# A nanobody against a DUF3194 protein from Thermoprotei

A lone cysteine sat in the middle of the modeled binding site on this target, a DUF3194 domain-containing protein from Thermoprotei. It belonged to a largely hydrophobic strand, with helices nearby. The structures discussed here were computed, so every effect on binding is a prediction rather than a measurement.

Target sequence: MDKRVREIGIKLEELDLDKLSAILEKVEREISNYLKEKIPRKAEYDLVLCIDRNDKITLYIDLRIIGIYDDIINYDRIVGDAINVARKAFEREIRKYRKDKGFPIRS

Starting nanobody: EVQLVESGGGLVQPGGSLRLSCAASGRSISSLIVAWFRQAPGQEREFVAGIRWSDGSTLYADSVRGRFTNSRDNSKNTLYLQMNSLRAEDTAVYYCAAGLGNPYALPYLGRFLDYWGQGTLVTVSS

The two are predicted to dock like this:
């Protein structure tokens, strides 16, 4: 049943560390841009991004906003939305290396 | 992939100094974050210090700040940990680890088993 996932793993073997680092930089940029648009300039945030590489590539995200106006601004919703921005960006960039849209590995 | 080999551990008196080395081989670590962890008997593994290789951004655990210093040698693909003013509670096996993340991910490398060395023992005792 999951044999097509294993072929995706072969495609993911083409994702060397440099390519994954570049993807991470794009993801970090996108979530940072989203946060700059949604939270006050004086608000701060702690963002942890980490990639776990086993049989699949997993993005770990931990985001905490240290903000002002807690009674007015729903930071929990903004955190959830920002994490979705990062997840979608990560999936978009990873998808560029999947072979399930074409022939097996050509290298 | 990446192979990490730690060295420099040994027996030292309290107040003394040691320098640990973590030599990387197999491929470039220029896109990685690299960190030192330690584990004392019966304790959980804990983050000590780390660096983002590309720009040298460094993070230290509060327990070692001011006493330990990270440094790197790009030509040798080697991370160093200079440990000064050593205390008995610094006794542990020290491990080098590497992974993908931003600098704030350094303490979290211990949750992901990407690349780990075999460890080097540091004993601080009279």
């Amino acid at each position: 049943m999951d044999k097509r996932v294993r072929e995706i793993g072969i495609k993911l073997e083409e994702l060397d560390l440099d390519k994954l680092s570049a993807i991470l930089e794009k993801v970090e940029r996108e979530i940072s841009n989203y946060l700059k648009e949604k939270i006050p300039r004086k608000a701060e945030y702690d963002l942890v991004l980490c990639i776990d590489r086993n049989d699949k590539i997993t993005l770990y995200i931990d985001l905490r906003i240290i903000g002002i106006y807690d009674d007015i601004i729903n930071y929990d919703r903004i955190v959830g939305d920002a994490i979705n921005v990062a997840r979608k960006a990560f999936e978009r960039e990873i998808r560029k290396y999947r072979k399930d849209k074409g022939f097996p590995i050509r290298s | 992939e990446v192979q990490l080999v730690e060295s420099g551990g040994g027996l030292v008196q309290p107040g003394g100094s040691l320098r640990l080395s973590c030599a990387a081989s197999g491929r470039s670590i220029s896109s990685l974050i690299v960190a030192w962890f330690r584990q004392a008997p019966g304790q959980e593994r804990e983050f000590v210090a780390g660096i983002r290789w590309s720009d040298g951004s460094t993070l230290y655990a509060d327990s070692v700040r001011g006493r330990f210093t990270n440094s790197r040698d790009n030509s040798k693909n080697t991370l160093y940990l200079q440990m000064n003013s050593l205390r008995a509670e610094d006794t542990a096996v020290y491990y080098c680890a590497a992974g993908l993340g931003n600098p704030y991910a350094l303490p979290y490398l211990g949750r992901f088993l990407d690349y780990w060395g075999q460890g080097t023992l540091v004993t601080v005792s009279s």

Numbering runs sequentially along each chain, without an antibody scheme. Initially, the binder's CDR3 lay along the target strand around C50, while CDR1 met the target's L17 and D18. Each mutant was built from, and compared with, the best design so far, called the incumbent.

## The strand edge and its neighboring pocket

L100M, in CDR3, left the nanobody a far weaker predicted binder. The leucine had nestled among the target's L17, L20, S21, I51 and R53, with its backbone hydrogen-bonded to that of I51. The mutant could not be placed reliably. Methionine is also hydrophobic, so this pocket may have favored leucine's compact, branched shape.

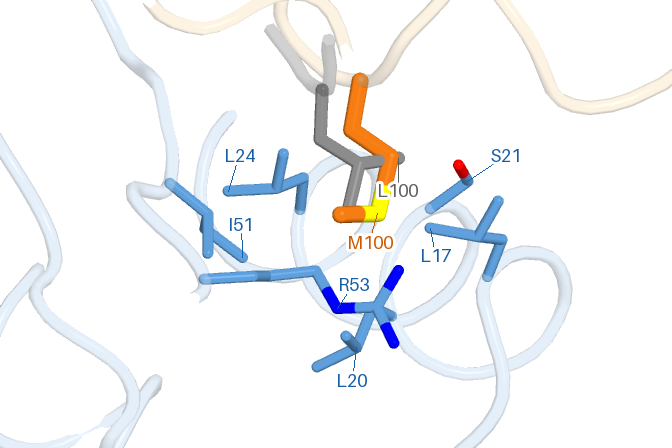
L100M near target L17, L20, S21 and I51, with the old side chain gray, the new one orange and target residues blue. Each close-up shows one of several predicted models, with close polar atoms joined by dashes; some don't hold up in repeat predictions, and the text doesn't count them.

With N102S, also in CDR3, the binder was expected to bind much less tightly. The asparagine had rested against the target's L49 and hydrogen-bonded to the backbone of L47 and L49, while its own main chain paired with L49. Serine gave no dependable complex, perhaps because a short hydroxyl side chain could not reproduce the amide's bonds.

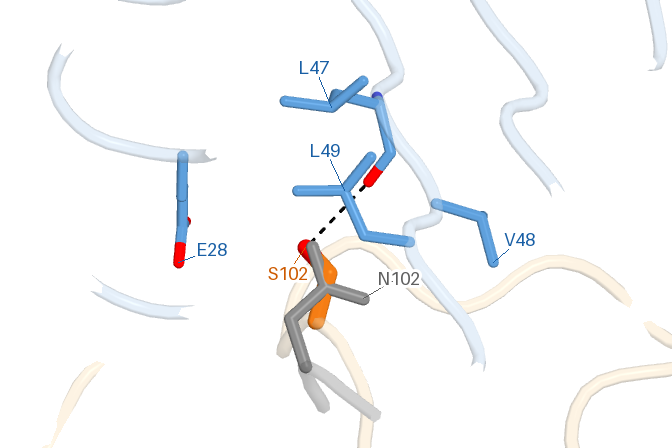
N102S beside target E28, L47, V48 and L49.

When D114W was introduced at the end of CDR3, predicted binding improved. The aspartate had sat close to the target's D52, a like charge. Tryptophan lay against the target's L12, L17, I51, D52 and R53 and hydrogen-bonded to the I51 backbone. It probably both relieved repulsion and covered hydrophobic surface. This mutant became the incumbent.

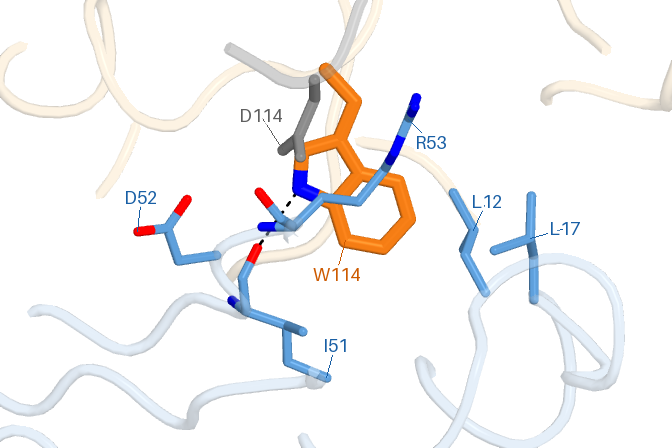
D114W among target L12, L17, I51, D52 and R53.

All told, the CDR3 double mutant N102G/P107T was predicted to bind far more weakly. In the incumbent, N102 hydrogen-bonded to the target's E28 as well as the strand, whereas P107 made no lasting contact. No trustworthy binding arrangement emerged. Losing the amide was a plausible cause, but both replacements could also have loosened the loop.

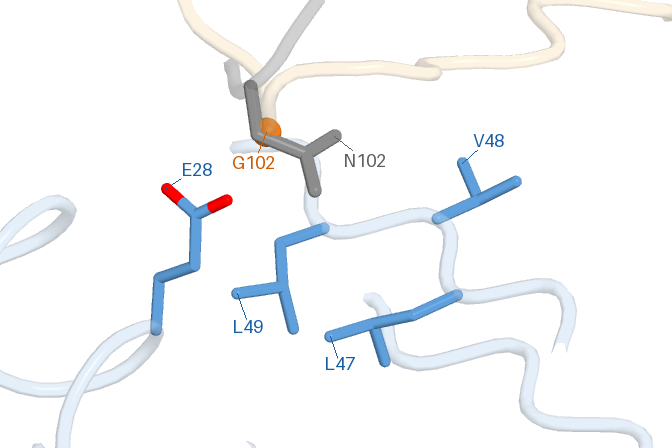
N102G, from the double mutant, beside target E28, L47, V48 and L49.

## The CDR3 loop along the target strand

P103L made the nanobody a stronger predicted binder and was carried forward. Neither proline nor leucine touched the target consistently, so contacts did not explain the gain. Removing proline's backbone restriction might have let the loop settle more comfortably.

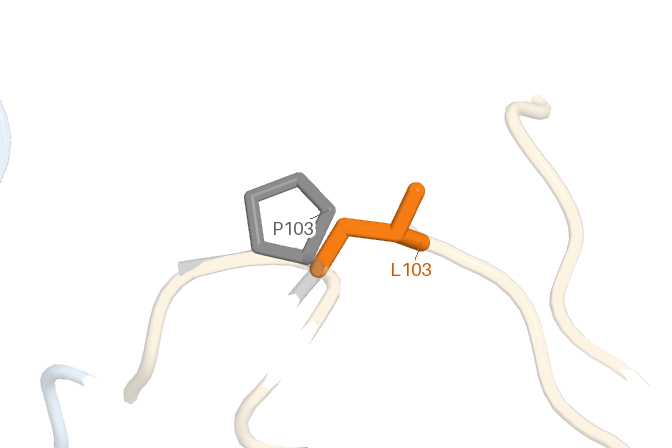
P103L, with no target residue near enough to be drawn.

With N102F, the binder was expected to bind less tightly. Phenylalanine lay against the target's L24, E25, E28 and L49, but the position's hydrogen bonds to E28 and the strand disappeared. The binder's L100 also lost its backbone bond and packing with target I51, and A105 left target C50 as L109 reached it. The ring apparently disturbed the loop's alignment.

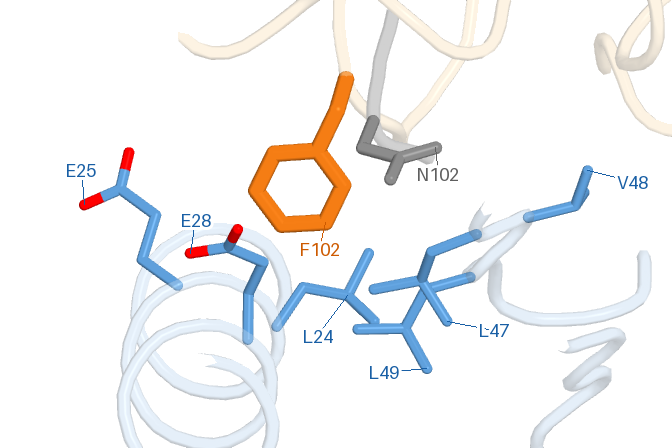
N102F near target L24, E25, E28 and L49.

When F112Y was introduced into the incumbent's CDR3, predicted binding weakened. Both rings covered the target's C50, D52 and Y60, and the binder's R27 even gained contact with target E13. The contacts offered no clear explanation, though partly burying a hydroxyl without a partner could have been costly.

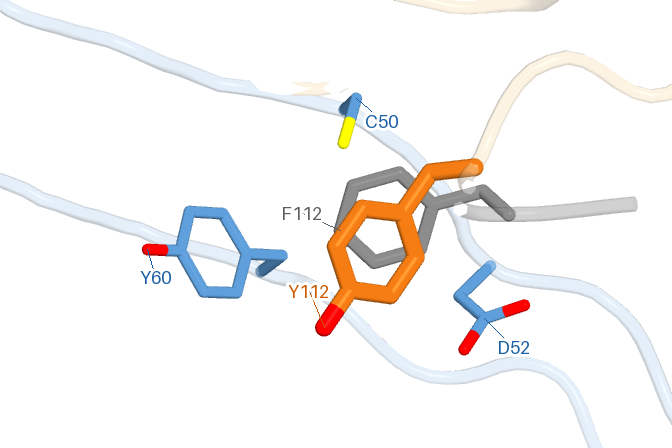
F112Y against target C50, D52 and Y60.

The G101T/N102A mutant was modeled as binding far more weakly. G101 had only grazed the target's L24, L49 and C50, while N102 had bonded to E28 and the strand. The mutant found no convincing position on the target. Alanine has no polar side chain and threonine might have crowded the strand, but their effects could not be separated.

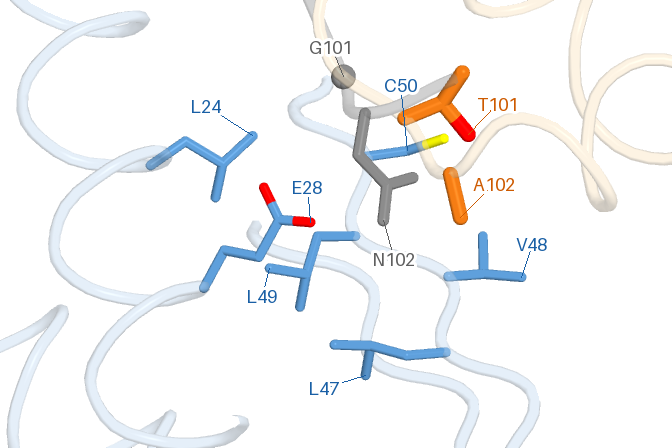
G101T and N102A near target L24, E28, L47, L49 and C50.

N102M left a weaker predicted binder. Methionine touched the target's E28, L47 and L49 and kept the main-chain pairing with L49, but lost asparagine's other hydrogen bonds. The binder's A105 shifted from target C50 to V48, and its E1 let go of target L12 and E13. Hydrophobic contact seemed an incomplete substitute for the amide.

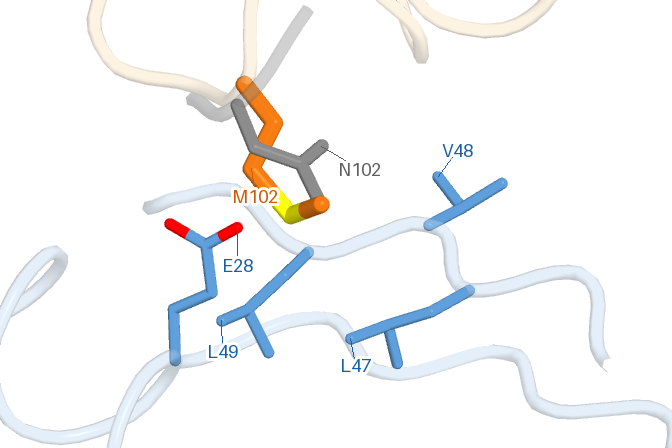
N102M beside target E28, L47, V48 and L49.

With N102T, binding was expected to be less tight. Threonine preserved the hydrogen bonds to the target's L47 and L49 backbone and still touched E28, but no longer hydrogen-bonded to it. The binder's R52 gained a salt bridge to E28, while its E1 lost contact with target L12 and E13. Bonding to the strand alone apparently did not match asparagine's fit.

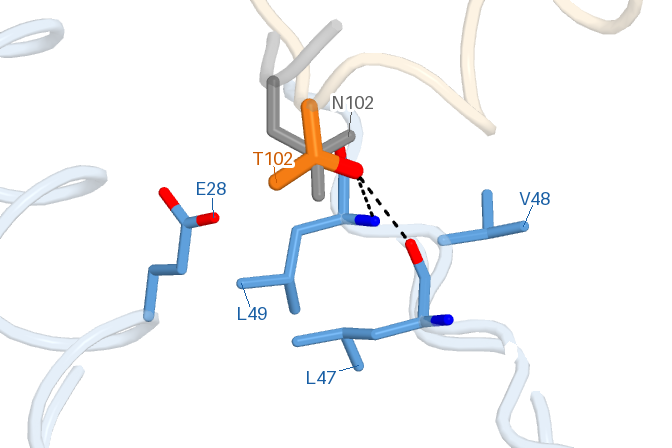
N102T beside target E28, L47, V48 and L49.

## The pocket and the face of the sheet

When L100E and Y108R were introduced together in CDR3, predicted binding was greatly weakened. L100 had contacted the target's L20, S21 and I51, and Y108 had covered V48 and Y60. No reliable complex was obtained. Both replacements put charge against largely nonpolar surface, and either could have been responsible.

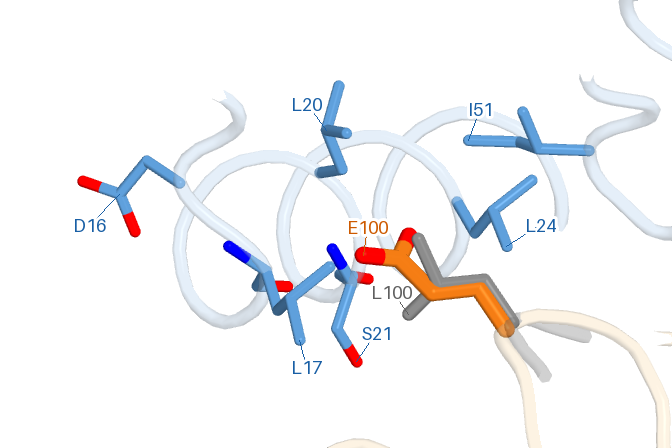
L100E near target L17, L20, S21 and I51, with the double mutant overlaid on the earlier design's pose.

N102S, now in the background containing W114 and L103, was predicted to bind much more weakly than the incumbent. Where asparagine had linked the target's E28, L47 and L49, serine again gave no credible placement. The gains elsewhere in CDR3 evidently could not compensate.

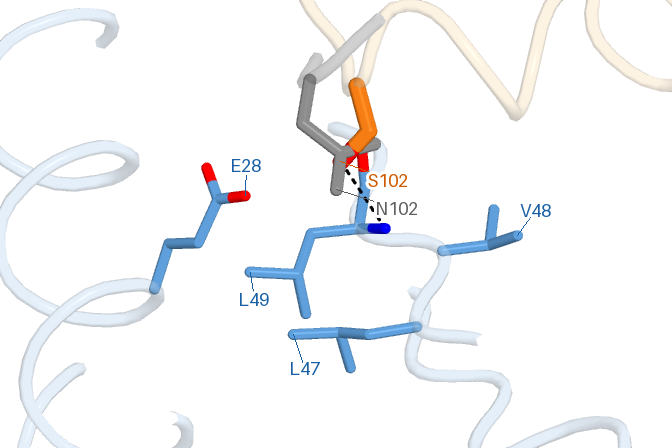
N102S in the later background, beside target E28, L47, V48 and L49.

Y108E left the nanobody a far weaker predicted binder. Tyrosine had lain across the target's V48 and Y60, whereas glutamate made no persistent contact. The binder's E1 also lost target L12 and E13. A carboxylate was probably a poor match for this hydrophobic patch, especially with the target's acidic D62 nearby.

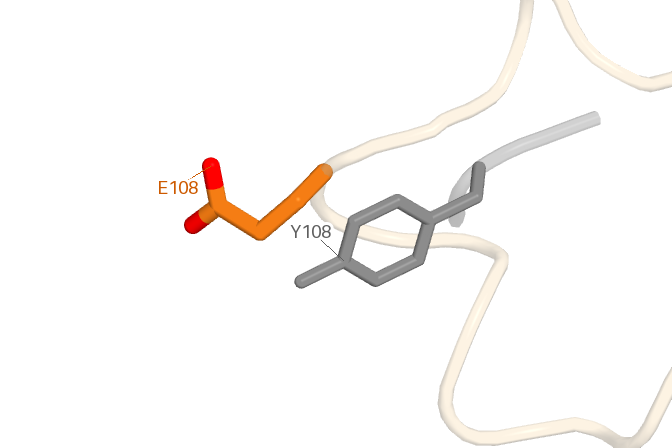
Y108E, with the old binder overlaid on the new pose and no target residue close enough to show.

With F112M, the binder was expected to bind about as tightly, and the incumbent stayed. Methionine covered the same target residues, C50, D52 and Y60, with minor contact changes elsewhere. Taken with F112Y, this suggested that nonpolar character mattered more here than an aromatic ring.

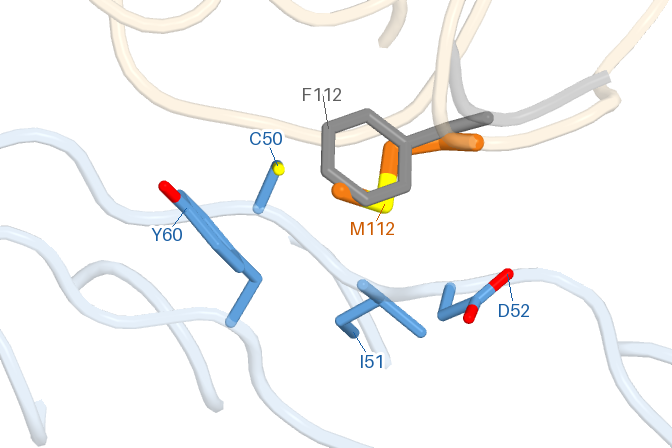
F112M near target C50, I51, D52 and Y60.

## CDR1 and the flanks of the CDR3 contacts

When S30N in CDR1 and L113G in CDR3 were introduced together, predicted binding improved, and both were kept. S30 had only brushed the target's D18, and N30 made no regular contact; neither did L113 or G113. The binder's L100 lost its contact with target S21. None of this explained the gain, which could not be assigned to either replacement.

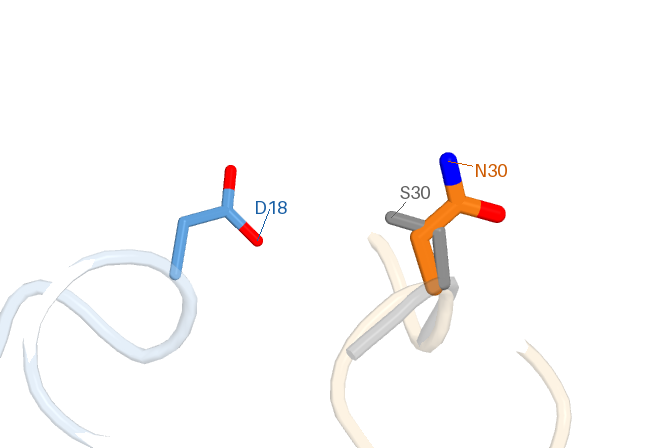
S30N, from the double mutant, near target D18.

All told, the G101R mutant was predicted to bind far more weakly. Glycine had sat between the binder's strand-pairing L100 and N102, just skimming the target's L24, L49 and C50. With arginine, the complex could not be modeled with confidence. A long, charged side chain probably had no room in this hydrophobic spot.

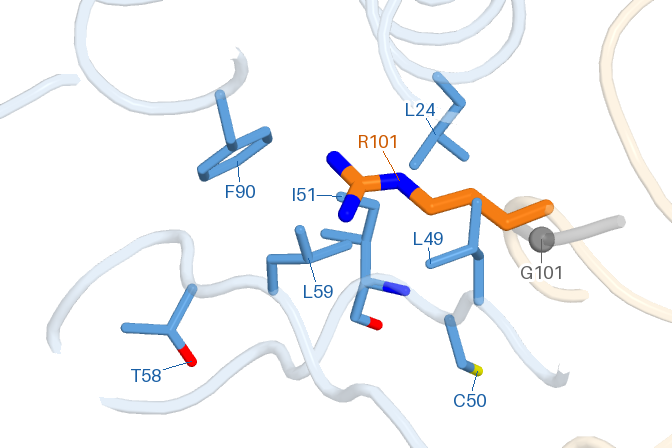
G101R near target L24, L49, C50 and I51, with the mutant overlaid on the earlier design's pose.

## The whole interface

The best design overall carried S30N, P103L, L113G and D114W. It was predicted to bind far better than the starting nanobody, through a confidently modeled interface.

Final nanobody: EVQLVESGGGLVQPGGSLRLSCAASGRSINSLIVAWFRQAPGQEREFVAGIRWSDGSTLYADSVRGRFTNSRDNSKNTLYLQMNSLRAEDTAVYYCAAGLGNLYALPYLGRFGWYWGQGTLVTVSS

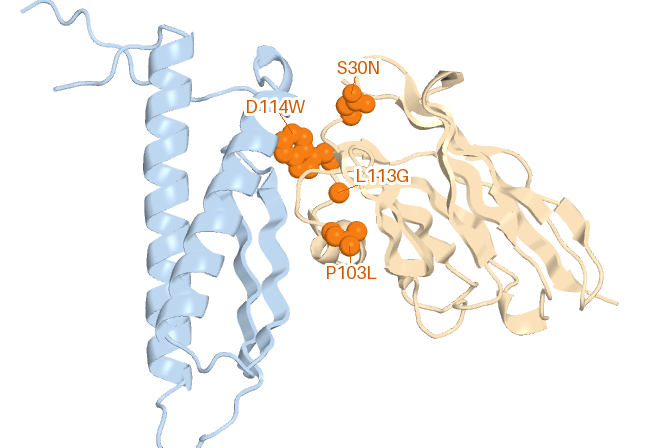
The final complex, with the target pale blue, the binder pale orange and the side chains that differ from the start as orange spheres.

The predictions favored a CDR3 that paired with the target strand at L49 and I51 and covered the hydrophobic surface around it. On the binder, that meant leucine at 100, against target L20 and I51, and probably a tiny residue at 101. Asparagine at 102, bonding to target E28 and the L47 and L49 backbone, outperformed every alternative tried.

Across the sheet, the models favored tyrosine at binder position 108, which covered target V48 and Y60 and finally also hydrogen-bonded to D62. Position 112 suited nonpolar phenylalanine or methionine over target C50. Tryptophan at 114 reached target L12, L15, L17, I51 and R53, while the binder's R27 and S31 supplied CDR1 contacts with target L17 and D18.

The predictions argued against charge at binder positions 101 and 108, and probably 100, as well as an acid facing target D52, an added hydroxyl at 112, and giving up the amide at 102.